# Nanobody variants against ribosomal protein L34e

Target, 50S ribosomal protein L34e from a Candidatus Bathyarchaeota archaeon: MMGITIVEYWPKSRFKVPNPVCDLCSTPLTDFPAPVVIHPFDYIMMRFMGNRLVGGYIMRGGLAMCRKCFETVMKELREKGETIIER

Starting binder, a 126-residue nanobody (VHH): EVQLVESGGGLVQPGGSLRLSCAASGRTFSIYTMAWFRQAPGQEREFVAGISRVGDSTLYADSVRGRFTNSRDNSKNTLYLQMNSLRAEDTAVYYCAAEFRMFFPLTFRVSTIDYWGQGTLVTVSS

The predicted pose of the binder on its target:
């Protein structure tokens, strides 16, 4: 079934850890801004509610990726007919 | 265009062991959740074991829990199934399966598998 996926590109300073890694292969991220693939529910909740306004609910921000993993993920998403919104 | 090739099947006596391997190529192995399915003659293809992308979470069918161990080596693009204490009812063609799932927990249904291997036959017979 086709869906929607949000892609953002985050500078190193936006990551909350000093040495962020690819969430898919654990390789350290070396190229910034790094792609972050976000489920539309998480994206809407972050924009609409704000992280601190959600109370005890922990929001997953997205999956950060190295370029190799990102390229493959984008291939899979496009082949499945996913609508990709880059912000 | 992920290609999956199983090996290690064969004839084994009840109580014996086999180790299946599945070699993956074509795309980055680490983005897929992986599973083993099996199909006995006249039966539907059934889930055996599944494993997360990094290998830190595994799921087993009740019929194989405690006897089979699913593992993966992302540096070698290989999925493994160690089968111990084999029984006649484990006789089947075993299939390697890859699933692309970004955000949802492991589910591993035939309908959600994106890529299948050709299968390797395991026969457990006295």

The site centres on a helical stretch of the target. Its nonpolar side chains, Cys69, Val73 and Leu77, lie among polar Thr72, acidic Glu76 and Glu79, and basic Lys68, Lys75 and Lys80. Nearby are a target loop running from Asp23 to Ser26 and strands bearing Val37, Ile38 and Leu63. The binder's CDR1 meets the helix and loop, CDR2 meets the loop, and CDR3 spans the helix and strands. Numbering is sequential along each chain and follows no antibody scheme.

All structures and shifts in binding described here are computed, not measured. Each candidate is made from the template, the best design so far, and compared with it.

## Ser30→Leu

With Ser30→Leu, the modelled complex appears less stable than the starting one. Ser30, in CDR1, rests against Cys25 in the target's loop. The leucine variant cannot be placed reliably, so its contacts are unknown, but the longer side chain may be hard to fit beside that loop. The template keeps serine.

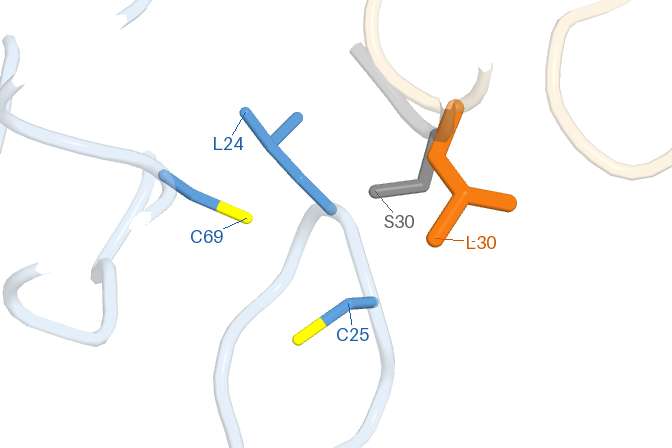
Ser30→Leu, with the old side chain in gray, the new one in orange, and target Leu24, Cys25 and Cys69 in blue. Each close-up shows one of several predicted models, with close polar atoms joined by dashes; the text counts only contacts that most of the models share.

## Ile31→Asn

The binder takes Ile31→Asn, and predicted binding is impaired. Ile31 of CDR1 sits in a largely nonpolar patch formed by target Leu24, Cys69, Thr72 and Val73. No dependable structure emerges for the variant. Burying an amide here probably costs hydrogen bonds to water without replacing them, and the change is dropped.

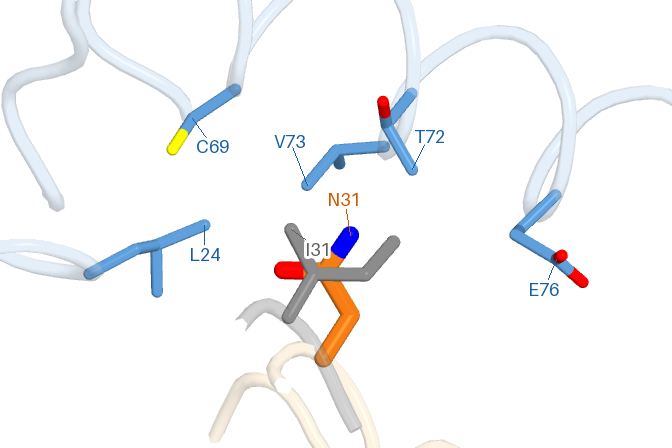
Ile31→Asn among target Leu24, Cys69, Thr72, Val73 and Glu76.

## Tyr32→Gly, Phe100→Leu and Phe103→Tyr

The variant with Tyr32→Gly, Phe100→Leu and Phe103→Tyr has a looser predicted grip. In the template, Tyr32 hydrogen-bonds to target Glu76, Phe100 lies along the helix, and Phe103 covers the strands. The changes remove two rings and add a hydroxyl to the third. Any of them could be responsible, and the new binding geometry is uncertain. None is kept.

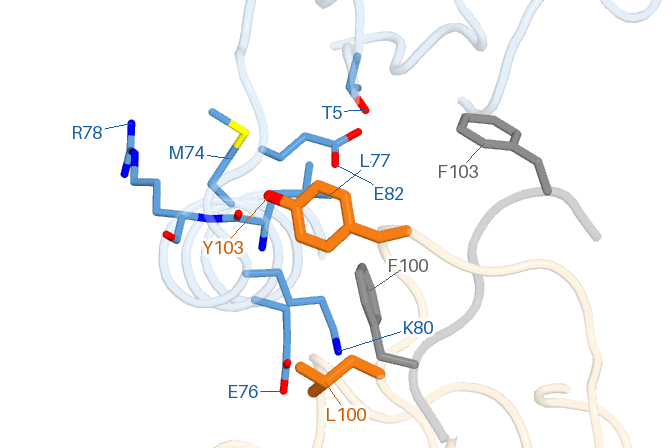
Phe103→Tyr and Phe100→Leu laid onto the earlier pose, with target residues including Glu76, Leu77 and Lys80.

## Phe100→Asp

Phe100→Asp reads as a loss in predicted affinity. This CDR3 ring packs against target Val73, Glu76, Leu77 and Lys80. The aspartate's placement is unresolved, but it presumably gives up nonpolar packing while bringing a negative charge close to target Glu76. Phenylalanine stays.

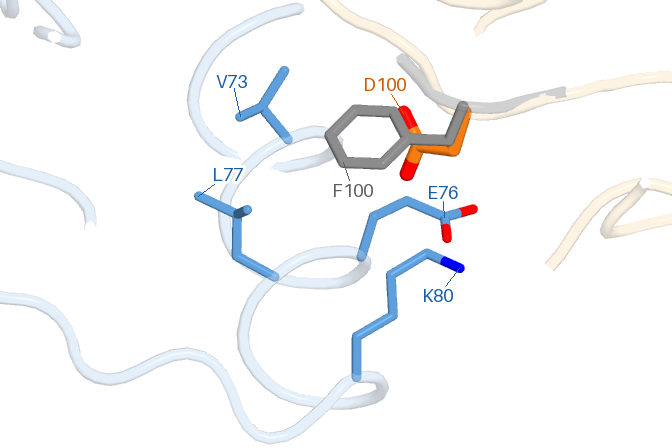
Phe100→Asp laid onto the earlier pose beside target Val73, Glu76, Leu77 and Lys80.

## Asp114→Phe

Carrying Asp114→Phe, the complex is predicted to be less stable. Asp114, in CDR3, forms a salt bridge with target Lys80, which an uncharged ring cannot do. That is the likely cost, although the variant has no trustworthy pose to confirm it. The template is unchanged.

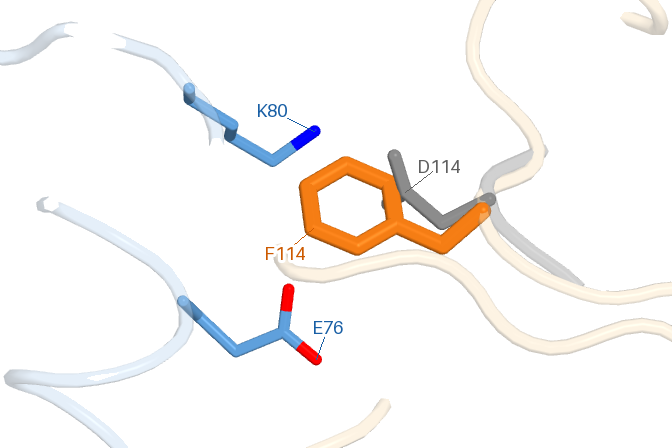
Asp114→Phe laid onto the earlier pose near target Glu76 and Lys80.

## Met102→Leu

The change is Met102→Leu, and a large enhancement of predicted binding follows. Met102 reaches from CDR3 into a hydrophobic patch made of target Val37, Leu63, Met65 and Val73. Leucine holds only Leu63 and Val73 of that patch, so broader contact does not explain the gain. A shorter, branched side chain may fit more neatly and lose less freedom on binding. This candidate becomes the template.

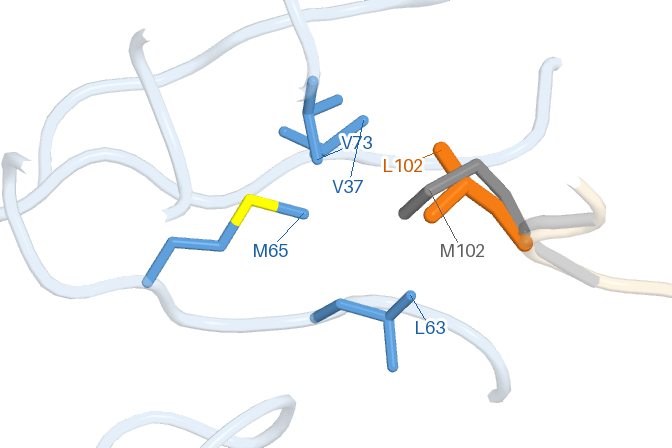
Met102→Leu with target Val37, Leu63, Met65 and Val73.

## Ile31→Val

The Ile31→Val variant is expected to grip more tightly. Valine, one carbon smaller, keeps target Cys69, Thr72 and Val73 while letting go of Leu24. The binder's neighbouring Tyr32 now also packs against target Thr72, suggesting that CDR1 settles better on the helix with a smaller side chain that is still nonpolar and β-branched. Val31 joins Leu102 in the template.

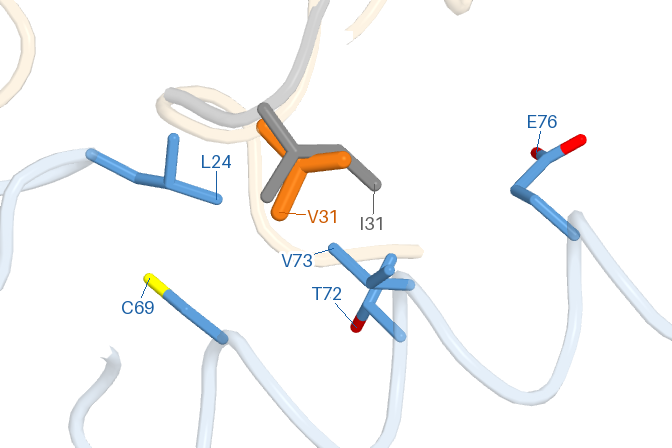
Ile31→Val beside target Leu24, Cys69, Thr72 and Val73.

## Tyr32→Met, Phe104→Tyr and Asp114→Asn

Together, Tyr32→Met, Phe104→Tyr and Asp114→Asn point to a large loss in computed affinity. Methionine cannot reproduce the tyrosine's hydrogen bond to target Glu76, and asparagine lacks the charge that pairs with target Lys80. Binder Phe104 has no steady contact to lose. The missing polar links are plausible causes, but the pose is uncertain and the effects cannot be separated. All three changes are discarded.

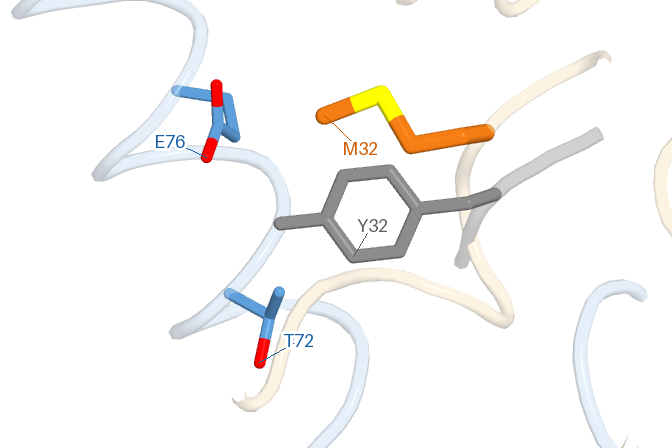
Tyr32→Met beside target Thr72 and Glu76.

## Leu102→Phe

With Leu102→Phe, the modelled complex appears far less stable. Leucine fits against target Leu63 and Val73, whereas the phenylalanine variant finds no well-defined position. Both residues are hydrophobic, so the trouble is probably the bulk and flat shape of the ring. Leucine is retained.

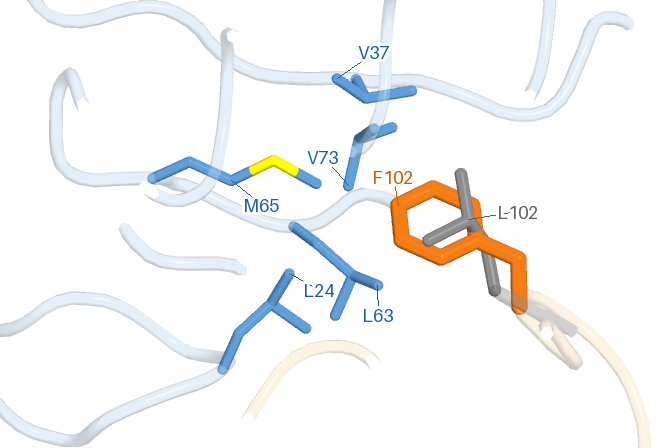
Leu102→Phe among target Leu24, Val37, Leu63, Met65 and Val73.

## Ser30→Val, Val54→Lys and Phe104→Gly

The binder receives Ser30→Val, Val54→Lys and Phe104→Gly, and predicted binding improves. Val30 keeps the contact with target Cys25 and adds Leu24, so a compact nonpolar group seems to fit where leucine may be too long. In CDR2, Val54 only grazes target Asp23 and Leu24, while Lys54 reaches far enough to hydrogen-bond to the target's Asp23 backbone and to Ser26.

Binder position 104 makes no steady contact before or after, though adjacent Phe103 gains packing against target Pro40. No single change can be credited, and all three pass into the template.

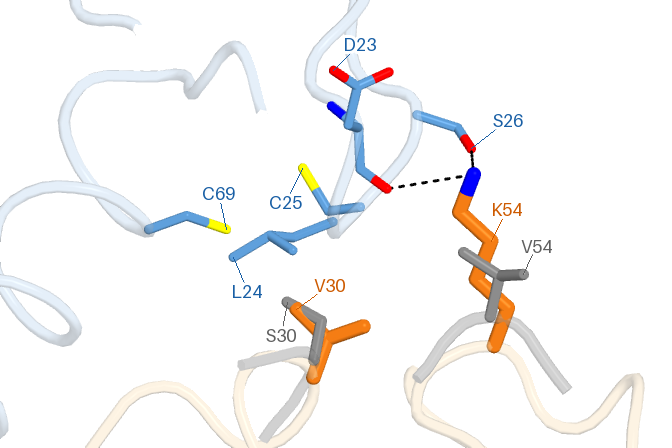
Ser30→Val and Val54→Lys with target Asp23, Leu24, Cys25 and Ser26.

## Arg53→Leu, Thr107→Pro and Arg109→Ser

The variant with Arg53→Leu, Thr107→Pro and Arg109→Ser has a much looser computed grip. Arg53 of CDR2 packs against target Leu24, which leucine hardly reaches. Also lost are the hydrogen bonds from binder Lys54 to target Ser26 and from the binder's Thr28 backbone to target Thr72, plus Phe103's contact with target Pro40. Binder Val31 picks up target Leu24.

Positions 107 and 109 have no lasting target contact in either design, but changes there, especially proline, could reshape CDR3. The cause remains open, and the template stands.

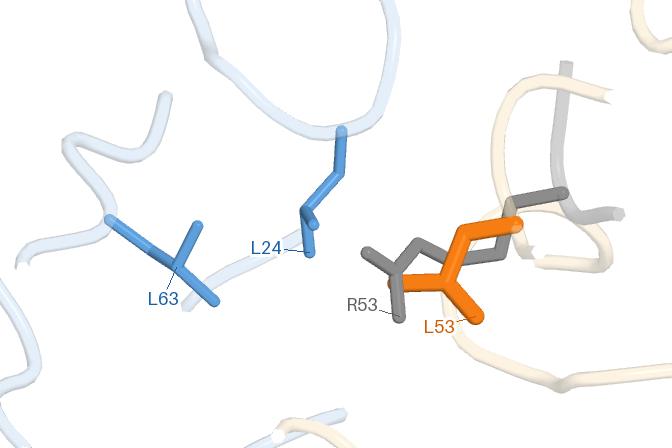
Arg53→Leu near target Leu24 and Leu63.

## Phe100→Tyr

For Phe100→Tyr, the expectation is a large loss in affinity. Tyrosine touches the same target residues as phenylalanine: Val73, Glu76, Leu77 and Lys80. Elsewhere in CDR3, Leu102 gains target Leu24 and Met65, while Phe103 loses target Pro40. These contacts do not account for so large a drop. One possibility is that the added hydroxyl is partly buried without a partner. The template keeps Phe100.

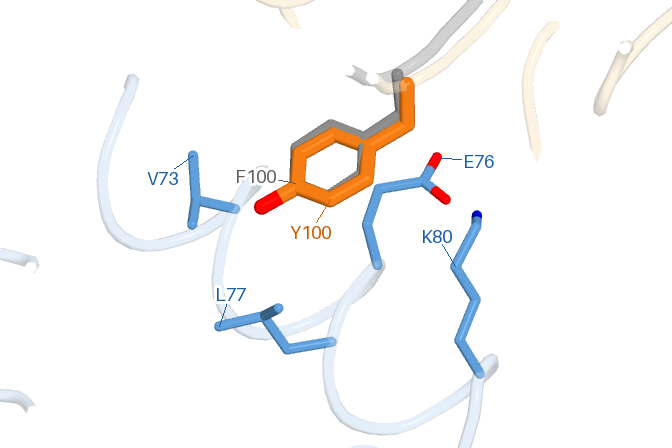
Phe100→Tyr against target Val73, Glu76, Leu77 and Lys80.

## Tyr32→Arg

Carrying Tyr32→Arg, the complex is predicted to be far less stable. Tyrosine packs against target Thr72 and Glu76 and hydrogen-bonds to the latter. Arginine trades this for a salt bridge to the same glutamate. Meanwhile binder Arg27 loses target Thr72, and binder Thr28 loses both its packing against target Lys68 and its backbone hydrogen bond to Thr72. A charge pair apparently cannot replace the ring's role in seating CDR1, and the change is set aside.

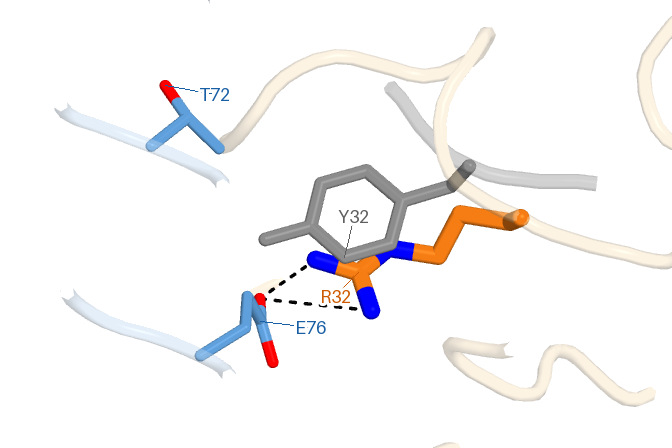
Tyr32→Arg with target Thr72 and Glu76.

## Tyr32→Asn

The change is Tyr32→Asn, and predicted binding is severely impaired. Asparagine can form hydrogen bonds but seems too short here, making no steady contact. Binder Arg27 also loses its salt bridges to target Glu76 and Glu79 and its packing against Lys75. New contacts from Val31 to target Leu24 and from Leu102 to target Leu77 evidently do not compensate. Tyr32, which again appears to support its CDR1 neighbours, stays.

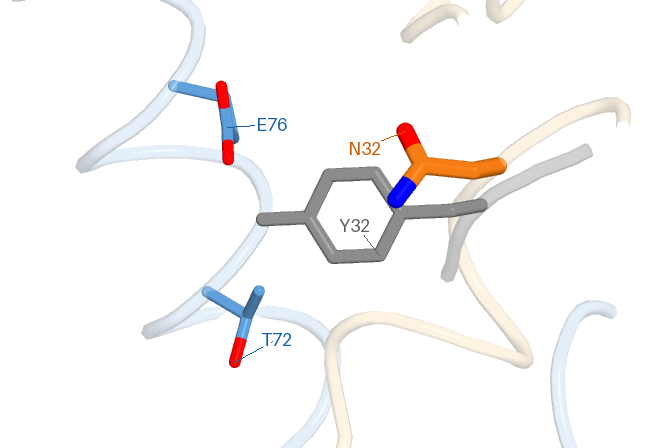
Tyr32→Asn near target Thr72 and Glu76.

## Leu102→Pro, Phe103→Tyr and Tyr115→Leu

With Leu102→Pro, Phe103→Tyr and Tyr115→Leu, the modelled grip is far looser. In the template, Leu102 and Phe103 cover the nonpolar surface around target Leu63, and Tyr115 packs against and hydrogen-bonds to target Glu76. Proline may distort CDR3, the hydroxyl at 103 may suit its surroundings poorly, and leucine at 115 cannot make that hydrogen bond. With no reliable pose, these remain possibilities. None of the changes is carried forward.

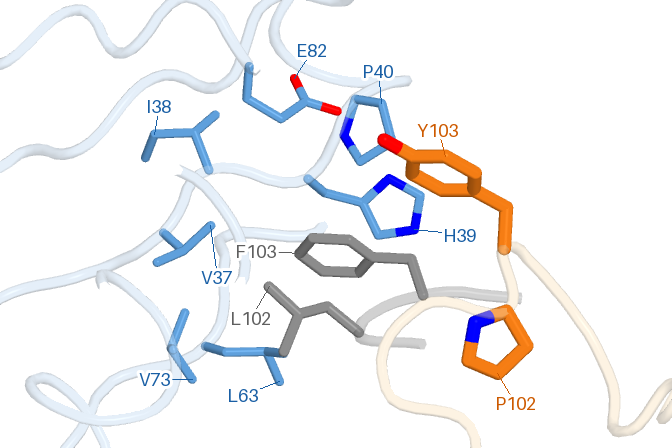
Phe103→Tyr and Leu102→Pro laid onto the earlier pose, with target residues including Val37, His39, Leu63 and Val73.

## Phe103→Leu

Phe103→Leu reads as a loss in computed affinity. The ring spreads across target Val37, Ile38, His39, Pro40 and Leu63, of which leucine retains only His39. This surface seems to need a broad side chain as well as a hydrophobic one. Phenylalanine remains in the template.

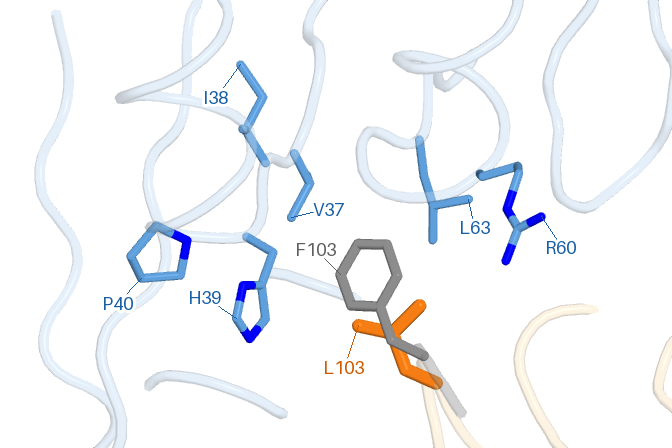
Phe103→Leu beside target Val37, Ile38, His39, Pro40 and Leu63.

## Tyr32→Lys, Phe103→Leu and Asp114→Ala

Carrying Tyr32→Lys, Phe103→Leu and Asp114→Ala, the modelled complex appears far less stable. Its geometry is unsettled, but the changes remove the ring at target Glu76, the ring over the strands and the charge facing target Lys80. Phe103→Leu alone costs less, suggesting that one or both of the others add to the damage. The template is unchanged.

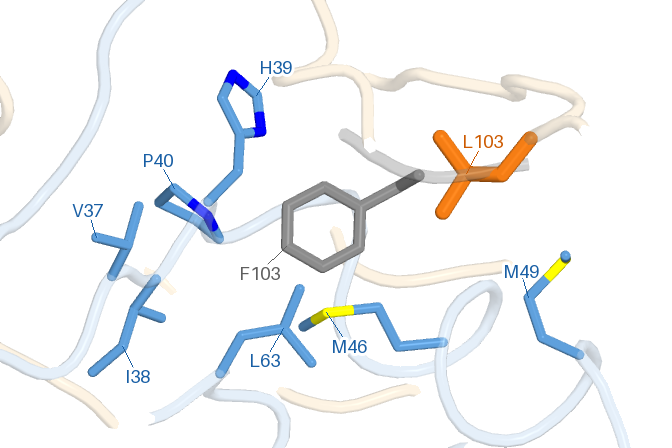
Phe103→Leu with target residues including Val37, His39, Met46, Met49 and Leu63.

## Leu102→Thr

The binder takes Leu102→Thr, and predicted binding weakens. Where leucine packs against target Leu63 and Val73, threonine only brushes target Val37, Leu63 and Leu77. The binder's Thr28 backbone bond to target Thr72 and Phe103's contact with target Pro40 also disappear. Threonine is probably too small and polar for this patch, and it is not kept.

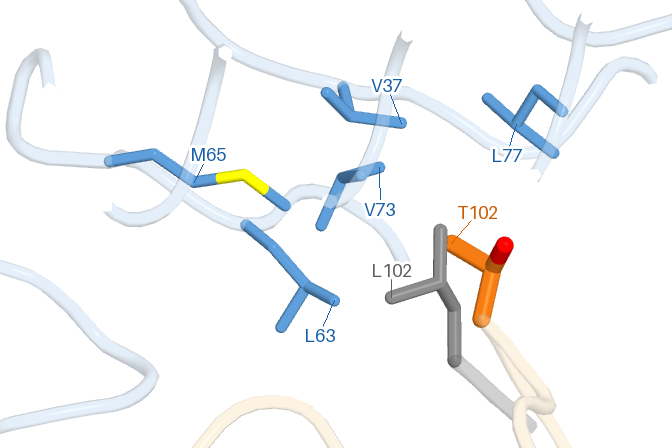
Leu102→Thr among target Val37, Leu63, Met65, Val73 and Leu77.

## Val31→Leu

The Val31→Leu variant's predicted grip is much looser. Leucine keeps target Cys69, Thr72 and Val73 and adds Leu24, but binder Thr28 loses its hydrogen bonding to target Thr72 and its packing against Lys68. A larger side chain that branches farther from the backbone may push this part of CDR1 off the helix. Valine stays.

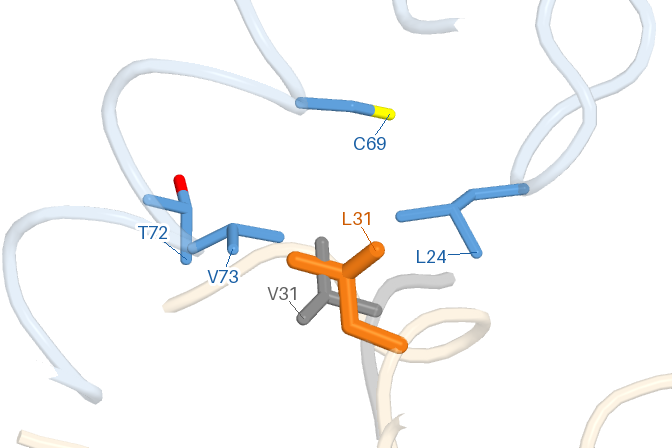
Val31→Leu against target Leu24, Cys69, Thr72 and Val73.

## The resulting design

The best design overall carries Ser30→Val, Ile31→Val, Val54→Lys, Met102→Leu and Phe104→Gly. It is predicted to bind far better than the starting nanobody, and its interface is modelled with confidence.

Final sequence: EVQLVESGGGLVQPGGSLRLSCAASGRTFVVYTMAWFRQAPGQEREFVAGISRKGDSTLYADSVRGRFTNSRDNSKNTLYLQMNSLRAEDTAVYYCAAEFRLFGPLTFRVSTIDYWGQGTLVTVSS

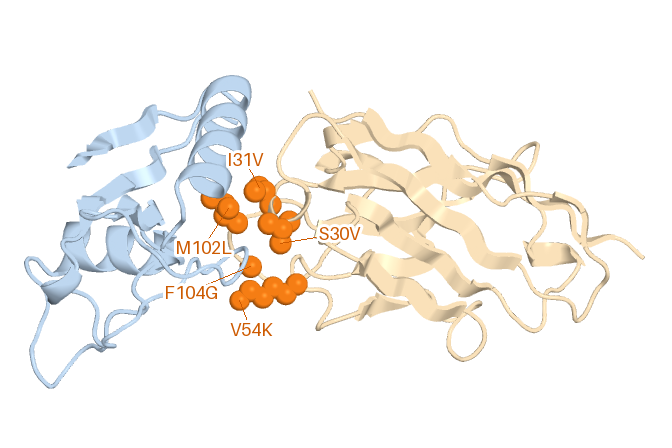
The whole final complex, with the target in pale blue, the binder in pale orange, and side chains that differ from the start as orange spheres.

## What this target wants from a binder

The predictions favor closely fitted hydrophobic side chains in CDR3: Phe100 on the target's helix, Leu102 against target Leu63 and Val73, and the broad Phe103 ring over the strands. In CDR1 they favor small, nonpolar Val31 and a tyrosine at 32, which both packs against and hydrogen-bonds to target Glu76.

Around this core, the favored design keeps polar links from binder Arg27 to target Glu76 and Glu79, Thr28 to target Thr72, Asp114 to target Lys80, and Tyr115 to target Glu76. Binder Val30, Arg53 and Lys54 engage the target's loop, though their support comes only from combined changes.

The predictions disfavor leucine at 30, larger or polar residues at 31, and loss of the ring at 32 or 103. They also argue against a charge or hydroxyl at 100, an aromatic or small polar residue at 102, and removal of the acid at 114. An added contact or salt bridge is not favored when it comes with the loss of neighbouring ones.